Client: The target is a DUF982 domain-containing protein from Mesorhizobium.

Target sequence: MILSDFEFLAPENLALCQRVFDQVCADADIDRASIEAEQIAAAVLNVFQLLPGATETELLASIRDRRDASHKRTG

Starting nanobody, numbered sequentially: EVQLVESGGGLVQPGRSLTLSCAASGFTFRIDIMGWYRQAPGKQRELVAAILNGGTHYADSVKGRFTISRDNAKNSIYLQMNSLRPEDTALYYCAAMRLGSLDLYWGQGTQVTVSS

This is the structural model for those sequences.
Amino acid sequence: MILSDFEFLAPENLALCQRVFDQVCADADIDRASIEAEQIAAAVLNVFQLLPGATETELLASIRDRRDASHKRTG
Amino acid sequence: EVQLVESGGGLVQPGRSLTLSCAASGFTFRIDIMGWYRQAPGKQRELVAAILNGGTHYADSVKGRFTISRDNAKNSIYLQMNSLRPEDTALYYCAAMRLGSLDLYWGQGTQVTVSS
Repeated sequence: MILSDFEFLAPENLALCQRVFDQVCADADIDRASIEAEQIAAAVLNVFQLLPGATETELLASIRDRRDASHKRTG
Repeated sequence: EVQLVESGGGLVQPGRSLTLSCAASGFTFRIDIMGWYRQAPGKQRELVAAILNGGTHYADSVKGRFTISRDNAKNSIYLQMNSLRPEDTALYYCAAMRLGSLDLYWGQGTQVTVSS
């Protein structure tokens, strides 16, 4: 994972990223200690940095789209 | 158990310097990011400085005055605080983060008071 800036560490941004991460894990019944959860956390931070100013809803949608594409590849 | 222990806080006059230290122990996983946050009475906690492989980051209010550094062998970070001002008065918290879980681990804080 390459972090191009540290804006996500501001308390409000970190909370936003944590909520998106928690929602994705909860919706898919993913254990927060799992390797899959690690991949989701990395994706959340990556998308946050690629889409500055994105709302919580926009981040969620982006993560869900990435997960849908990944499932098709295992098919 | 994970522990972060801050030290080096105190009462100093404006314009003087302090060095804060934070030692991490009990981690069974790699710490990806370490940093300093601060919280003044009645205010929200704010990021002061952070360090990871590949770089450092500083809040605009401390840039040029504060320097974060890391001793990888000791899992320790330091905050050199120069040209201290009364508005730097706060409880300073060490933080450590594992990127794989977005969890942030906190110390108990060390008080820095800048006053005449």

Consultant: All structures and binding effects here are computed, not measured, and may be mistaken.

Client: What does M97I/G100S do in the binder's CDR3? Met97 lies against target Phe8 and Leu14, while Gly100 only grazes target Ala37, Glu38 and Ala41.

Consultant: Computed binding goes up, and this design becomes the template for further mutations. Ile97 keeps only Leu14, and Ser100 rests against Glu38. Binder Arg45 gains target Pro11, while binder Arg98 loses its salt bridge to Glu38. Serine may fill a small gap or steady the loop, but either mutation could be responsible.

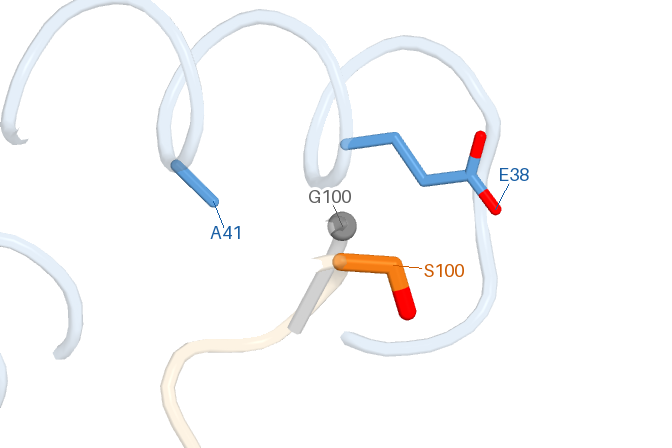
G100S beside target Glu38 and Ala41, with the old residue gray, the new one orange and the target blue. In every panel, a dashed line is a polar contact in that particular model; the text counts only contacts that most of the models share.

Client: What about I33L/L102G? Binder Ile33, in CDR1, touches target Leu9. Binder Leu102 nestles among target Cys17, Phe21, Ala41, Val44 and Leu45, with its backbone hydrogen-bonded to target Gln18.

Consultant: The design ranks far worse, with no reliable binding arrangement. Glycine removes the side chain from a largely hydrophobic pocket between helices, the likelier cause.

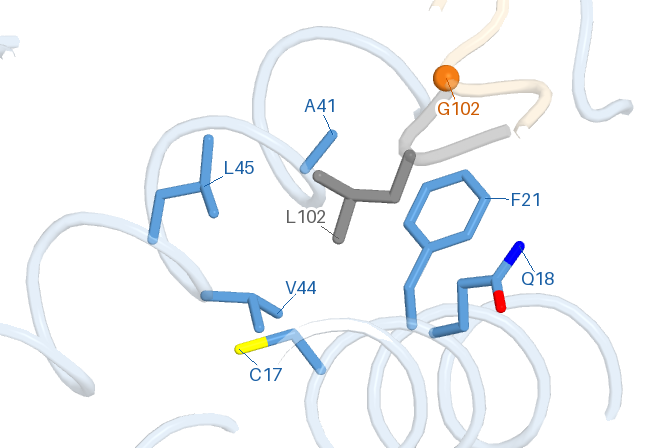
L102G overlaid on the template's pose, among target Cys17, Phe21, Val44 and Leu45.

Client: And L99F/D103P? Binder Leu99 contacts target Met1 and Phe8, and binder Asp103 forms a salt bridge with target Arg32.

Consultant: This pair is computed to be strongly unfavorable, and the binder's placement is uncertain. Proline cannot form the salt bridge and may distort CDR3, while phenylalanine may crowd its neighbors.

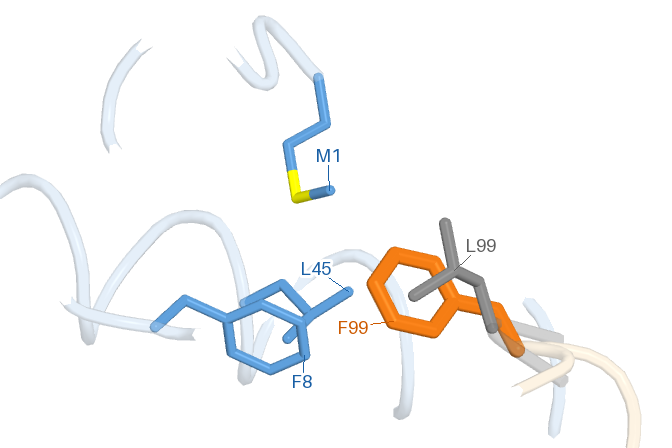
L99F superimposed on the template's pose, near target Met1, Phe8 and Leu45.

Client: How does S100Y/L102S fare? Binder Ser100 leans on target Glu38, and binder Leu102 fills the pocket.

Consultant: The modelled interaction gets much weaker, and no dependable complex emerges. Serine is probably too small and polar for the pocket, and tyrosine may be too bulky at position 100.

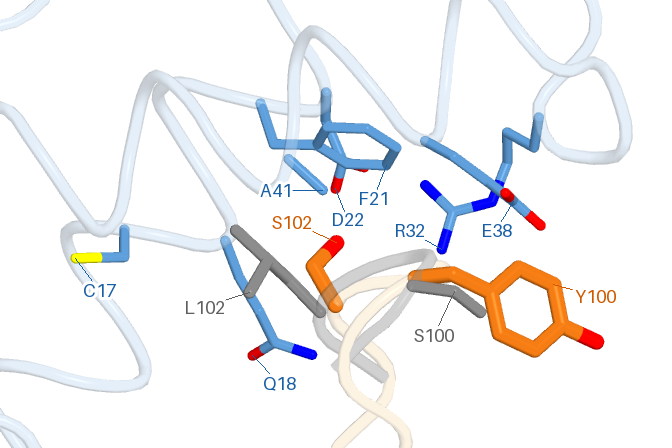
S100Y/L102S placed on the template's pose, with target Gln18, Phe21, Glu38 and Ala41.

Client: What happens with L52N/L102I? Besides the pocket leucine, this replaces binder Leu52 in CDR2, which touches target Leu3 and Phe6.

Consultant: It ranks better and becomes the template. Asn52 keeps Leu3, leaves Phe6 and hydrogen-bonds to the backbone of target Met1. Ile102 retains the pocket contacts and also presses against target Gln18. Binder Ile33 and His57 gain Leu3, and binder Leu99 reaches target Leu45. Isoleucine's shape, the new hydrogen bond or both may help.

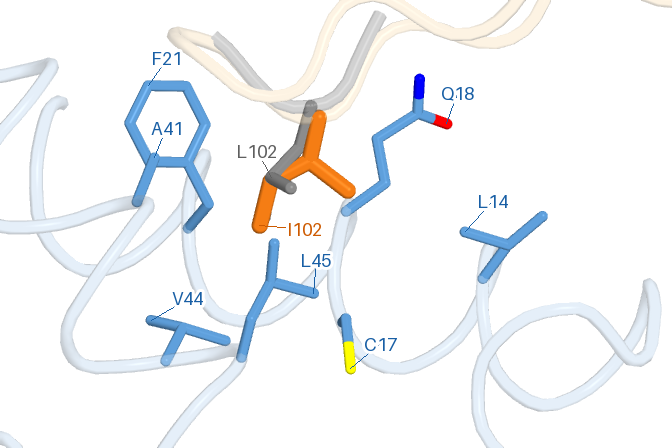
L102I among target Cys17, Gln18, Phe21, Ala41, Val44 and Leu45.

Client: S100G/I102L restores two starting residues, where the binder's serine meets target Glu38 and its isoleucine occupies the pocket. What follows?

Consultant: Computed binding goes down. Gly100 hardly reaches the target, Leu102 misses target Val44, and binder Leu99 loses target Leu45. Since binder Asn52 remains, Ser100, Ile102 or both appear to contribute, perhaps through closer packing.

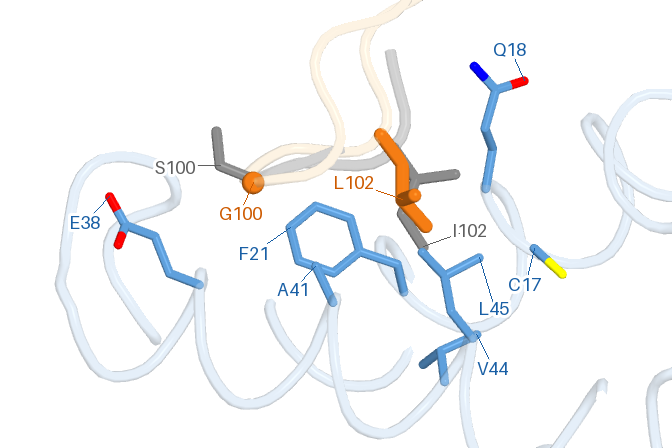
S100G/I102L with target Phe21, Glu38, Val44 and Leu45.

Client: What of I33Y/G55M? Binder Ile33 now touches target Leu3, Phe8 and Leu9, and Gly55 in CDR2 just brushes Leu3.

Consultant: Computed binding is essentially unchanged, so the template stays. Tyr33 keeps Phe8 and Leu9, Met55 finds no lasting partner, and binder positions 33, 52 and 57 lose Leu3. Those Leu3 contacts may matter little.

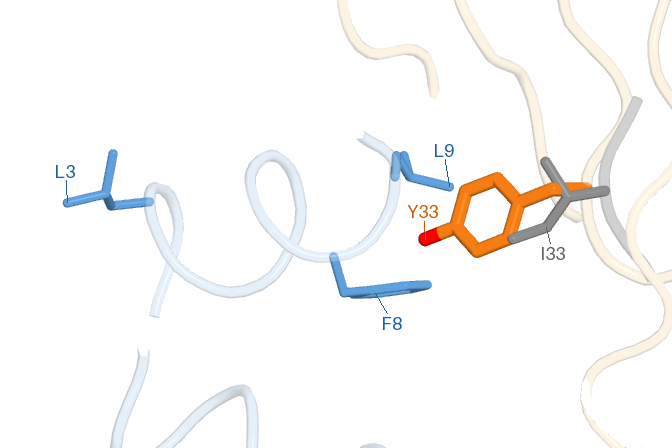
I33Y beside target Leu3, Phe8 and Leu9.

Client: And S101F/I102D? Binder Ser101 rests on target Phe21, next to the binder's pocket-filling Ile102.

Consultant: It is far inferior by the score and has no trustworthy pose. Burying aspartate's charge among hydrophobic residues is probably costly, and phenylalanine may not fit beside it.

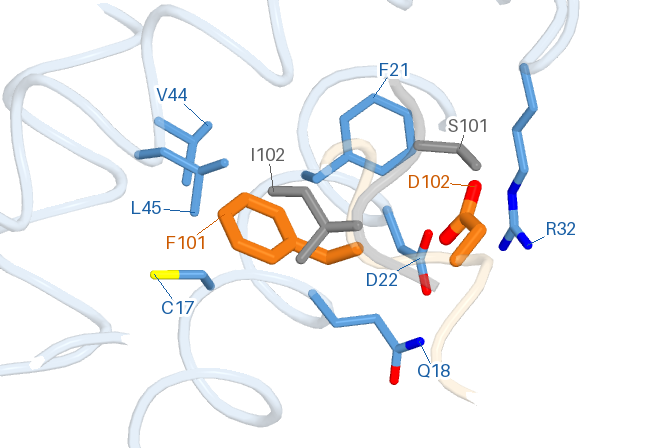
S101F/I102D overlaid on the template's pose, near target Gln18, Phe21, Arg32 and Val44.

Client: How about L99V/S100I? Binder Leu99 touches target Met1, Phe8 and Leu45, while binder Ser100 meets target Glu38.

Consultant: Computed binding goes down sharply. Val99 keeps Met1 and Leu45 but loses Phe8, Ile100 still meets Glu38, and binder His57 loses target Leu3. Valine may be too short, or a bulky hydrophobe may be a poor neighbor for glutamate.

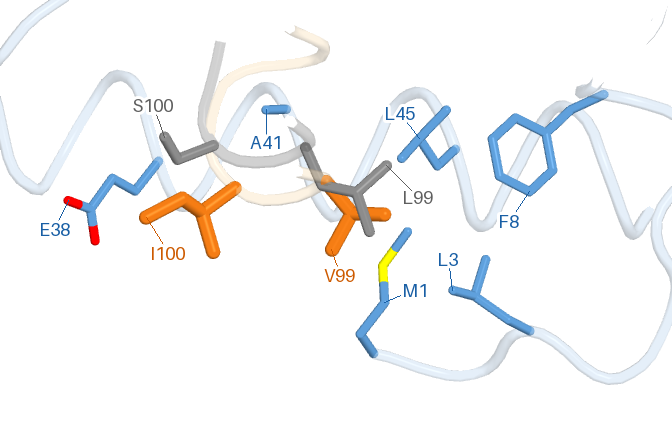
L99V/S100I with target Met1, Phe8, Glu38 and Leu45.

Client: What does N52Y/L104A do? Binder Asn52 bonds to target Met1's backbone and touches target Leu3, and binder Leu104 lies against target Leu14.

Consultant: The modelled interaction gets stronger, making this the template. Tyr52 trades asparagine's contacts for target Phe6, while Ala104 only skims the surface. Binder Asp103 gains a hydrogen bond to target Gln18, and binder Ile33 and His57 lose Leu3. Aromatic packing may help, or alanine may let CDR3 settle, but the two effects are not separated.

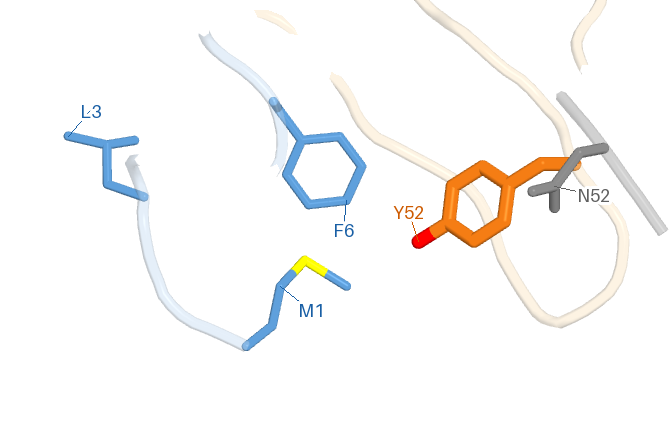
N52Y near target Met1, Leu3 and Phe6.

Client: What about I97L/S100T? Binder Ile97 contacts target Leu14, and binder Ser100 still meets target Glu38.

Consultant: This design ranks worse. Both new residues keep those partners, but binder Asp103 loses its bond to target Gln18. Small changes of shape may shift the loop.

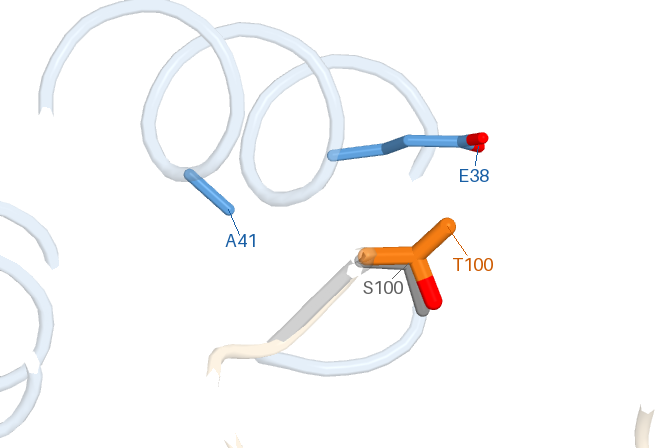
S100T beside target Glu38 and Ala41.

Client: And S101D/I102V, replacing the binder's serine on target Phe21 and its isoleucine in the pocket?

Consultant: The pair is computed to be highly unfavorable, leaving the binding geometry unresolved. Aspartate would put a charge against an aromatic ring, and valine may underfill the pocket.

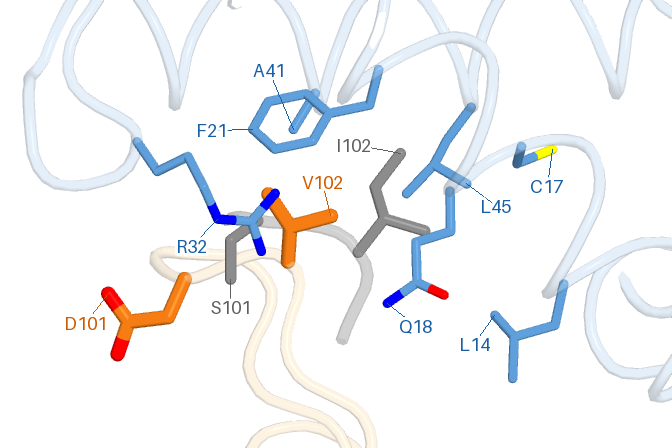
S101D/I102V superimposed on the template's pose, with target Gln18, Phe21, Arg32 and Leu45.

Client: How does I33V/S101F compare? Binder Ile33 touches target Phe8 and Leu9, and binder Ser101 touches target Phe21.

Consultant: It ranks much worse. Val33 loses Phe8, and Phe101 leaves Phe21 for target Ala33 and Glu38. Binder Ile102 picks up Phe8, while binder Asp103 loses its links to target Gln18 and Arg32. This suggests that the large ring displaces CDR3, though valine may share the blame.

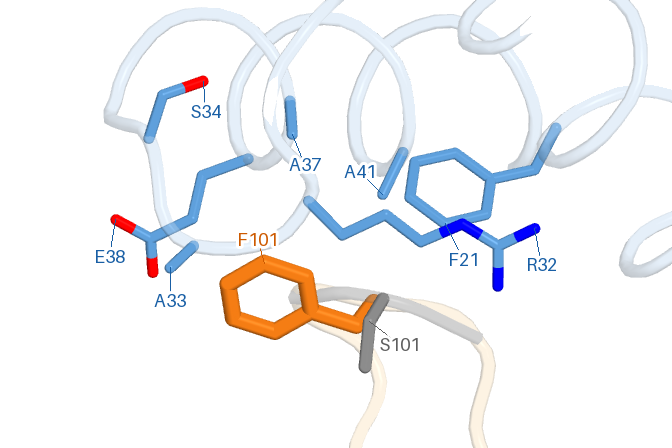
S101F with target Phe21, Arg32, Ala33 and Glu38.

Client: What happens with I33W/H57F? Binder Ile33 sits against target Phe8 and Leu9, and His57 in CDR2 against target Phe6.

Consultant: The modelled interaction gets far weaker. Trp33 keeps only Leu9, and Phe57 stays on Phe6. Losing Phe8 may matter, since the tolerated Tyr33 keeps it, but the contacts do not explain so large a drop.

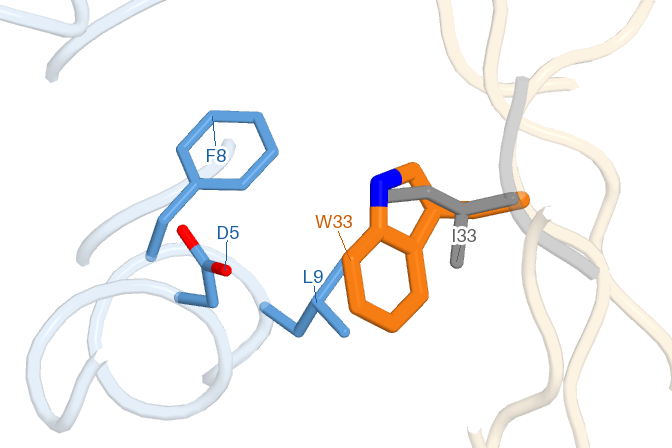
I33W near target Asp5, Phe8 and Leu9.

Client: What of S100T/D103G? Binder Ser100 touches target Glu38, while binder Asp103 bonds to target Gln18 and Arg32.

Consultant: By the score, it is inferior. Thr100 keeps Glu38, but Gly103 merely grazes Gln18. Losing the hydrogen bond and salt bridge is a plausible cost, although threonine may contribute.

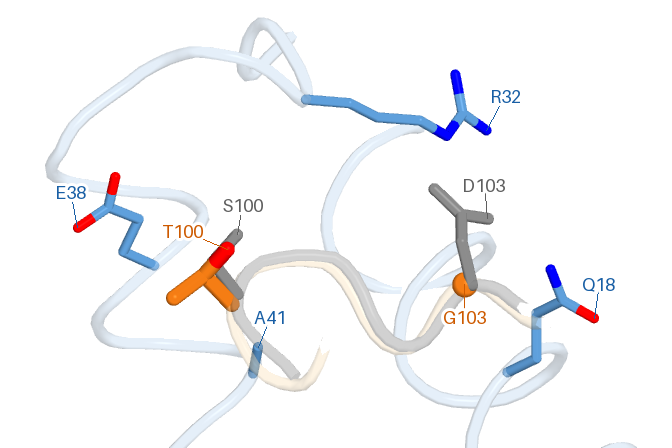
S100T/D103G with target Gln18, Arg32, Glu38 and Ala41.

Client: And S100T/I102V, changing the binder's serine beside target Glu38 and its pocket isoleucine?

Consultant: Computed binding goes down. Thr100 keeps Glu38, Val102 no longer reaches target Val44 or Leu45, and binder Asp103 loses its bond to target Gln18. Valine seems too short, though threonine's effect is not isolated. The drop is milder than with S101D/I102V, suggesting that Asp101 carries its own penalty there.

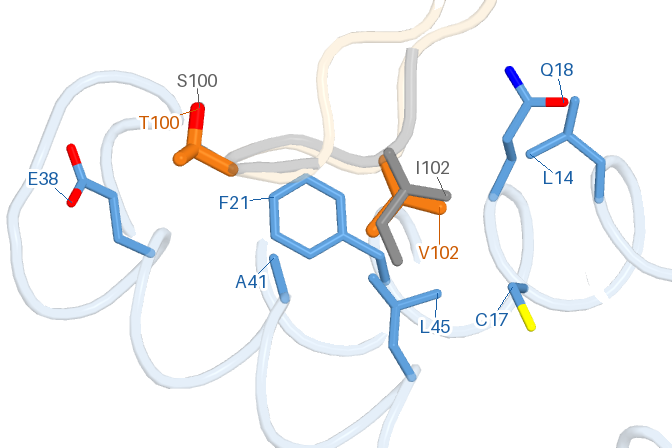
S100T/I102V among target Gln18, Phe21, Glu38 and Leu45.

Client: Which design ranks best overall?

Consultant: The template reached with N52Y/L104A. It ranks far better than the start, from which it differs by L52Y/M97I/G100S/L102I/L104A, and its interface is predicted with moderate confidence.

Its sequence: EVQLVESGGGLVQPGRSLTLSCAASGFTFRIDIMGWYRQAPGKQRELVAAIYNGGTHYADSVKGRFTISRDNAKNSIYLQMNSLRPEDTALYYCAAIRLSSIDAYWGQGTQVTVSS

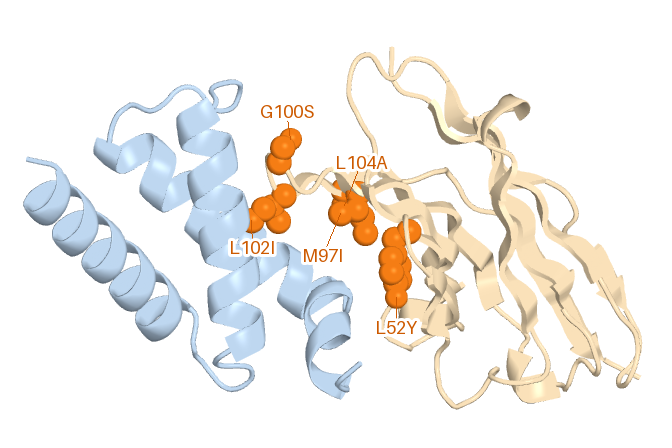
The whole final complex, with the target pale blue, the binder pale orange and side chains that differ from the start as orange spheres.

Client: What does this target want from a binder?

Consultant: The predictions favor a CDR3 anchored by isoleucine, or otherwise leucine, at position 102, filling the pocket around target Phe21, Val44 and Leu45. They favor small serines at binder positions 100 and 101, and aspartate at 103 for target Arg32 and Gln18.

Hydrophobic contacts extend the modelled interface: binder Ile33 and Leu99 cover target Phe8, binder Ile97 meets target Leu14, and the rings of binder Tyr52 and His57 meet target Phe6. Framework Tyr37, Arg45 and Leu47, never varied here, cover target Leu9 and Pro11.

Because the mutations come in pairs, individual preferences are inferences. Still, the predictions argue against small or charged residues at 102, bulk or negative charge at 101, enlarging 100, removing Asp103, and giving up the contacts of binder positions 33 and 99 with target Phe8.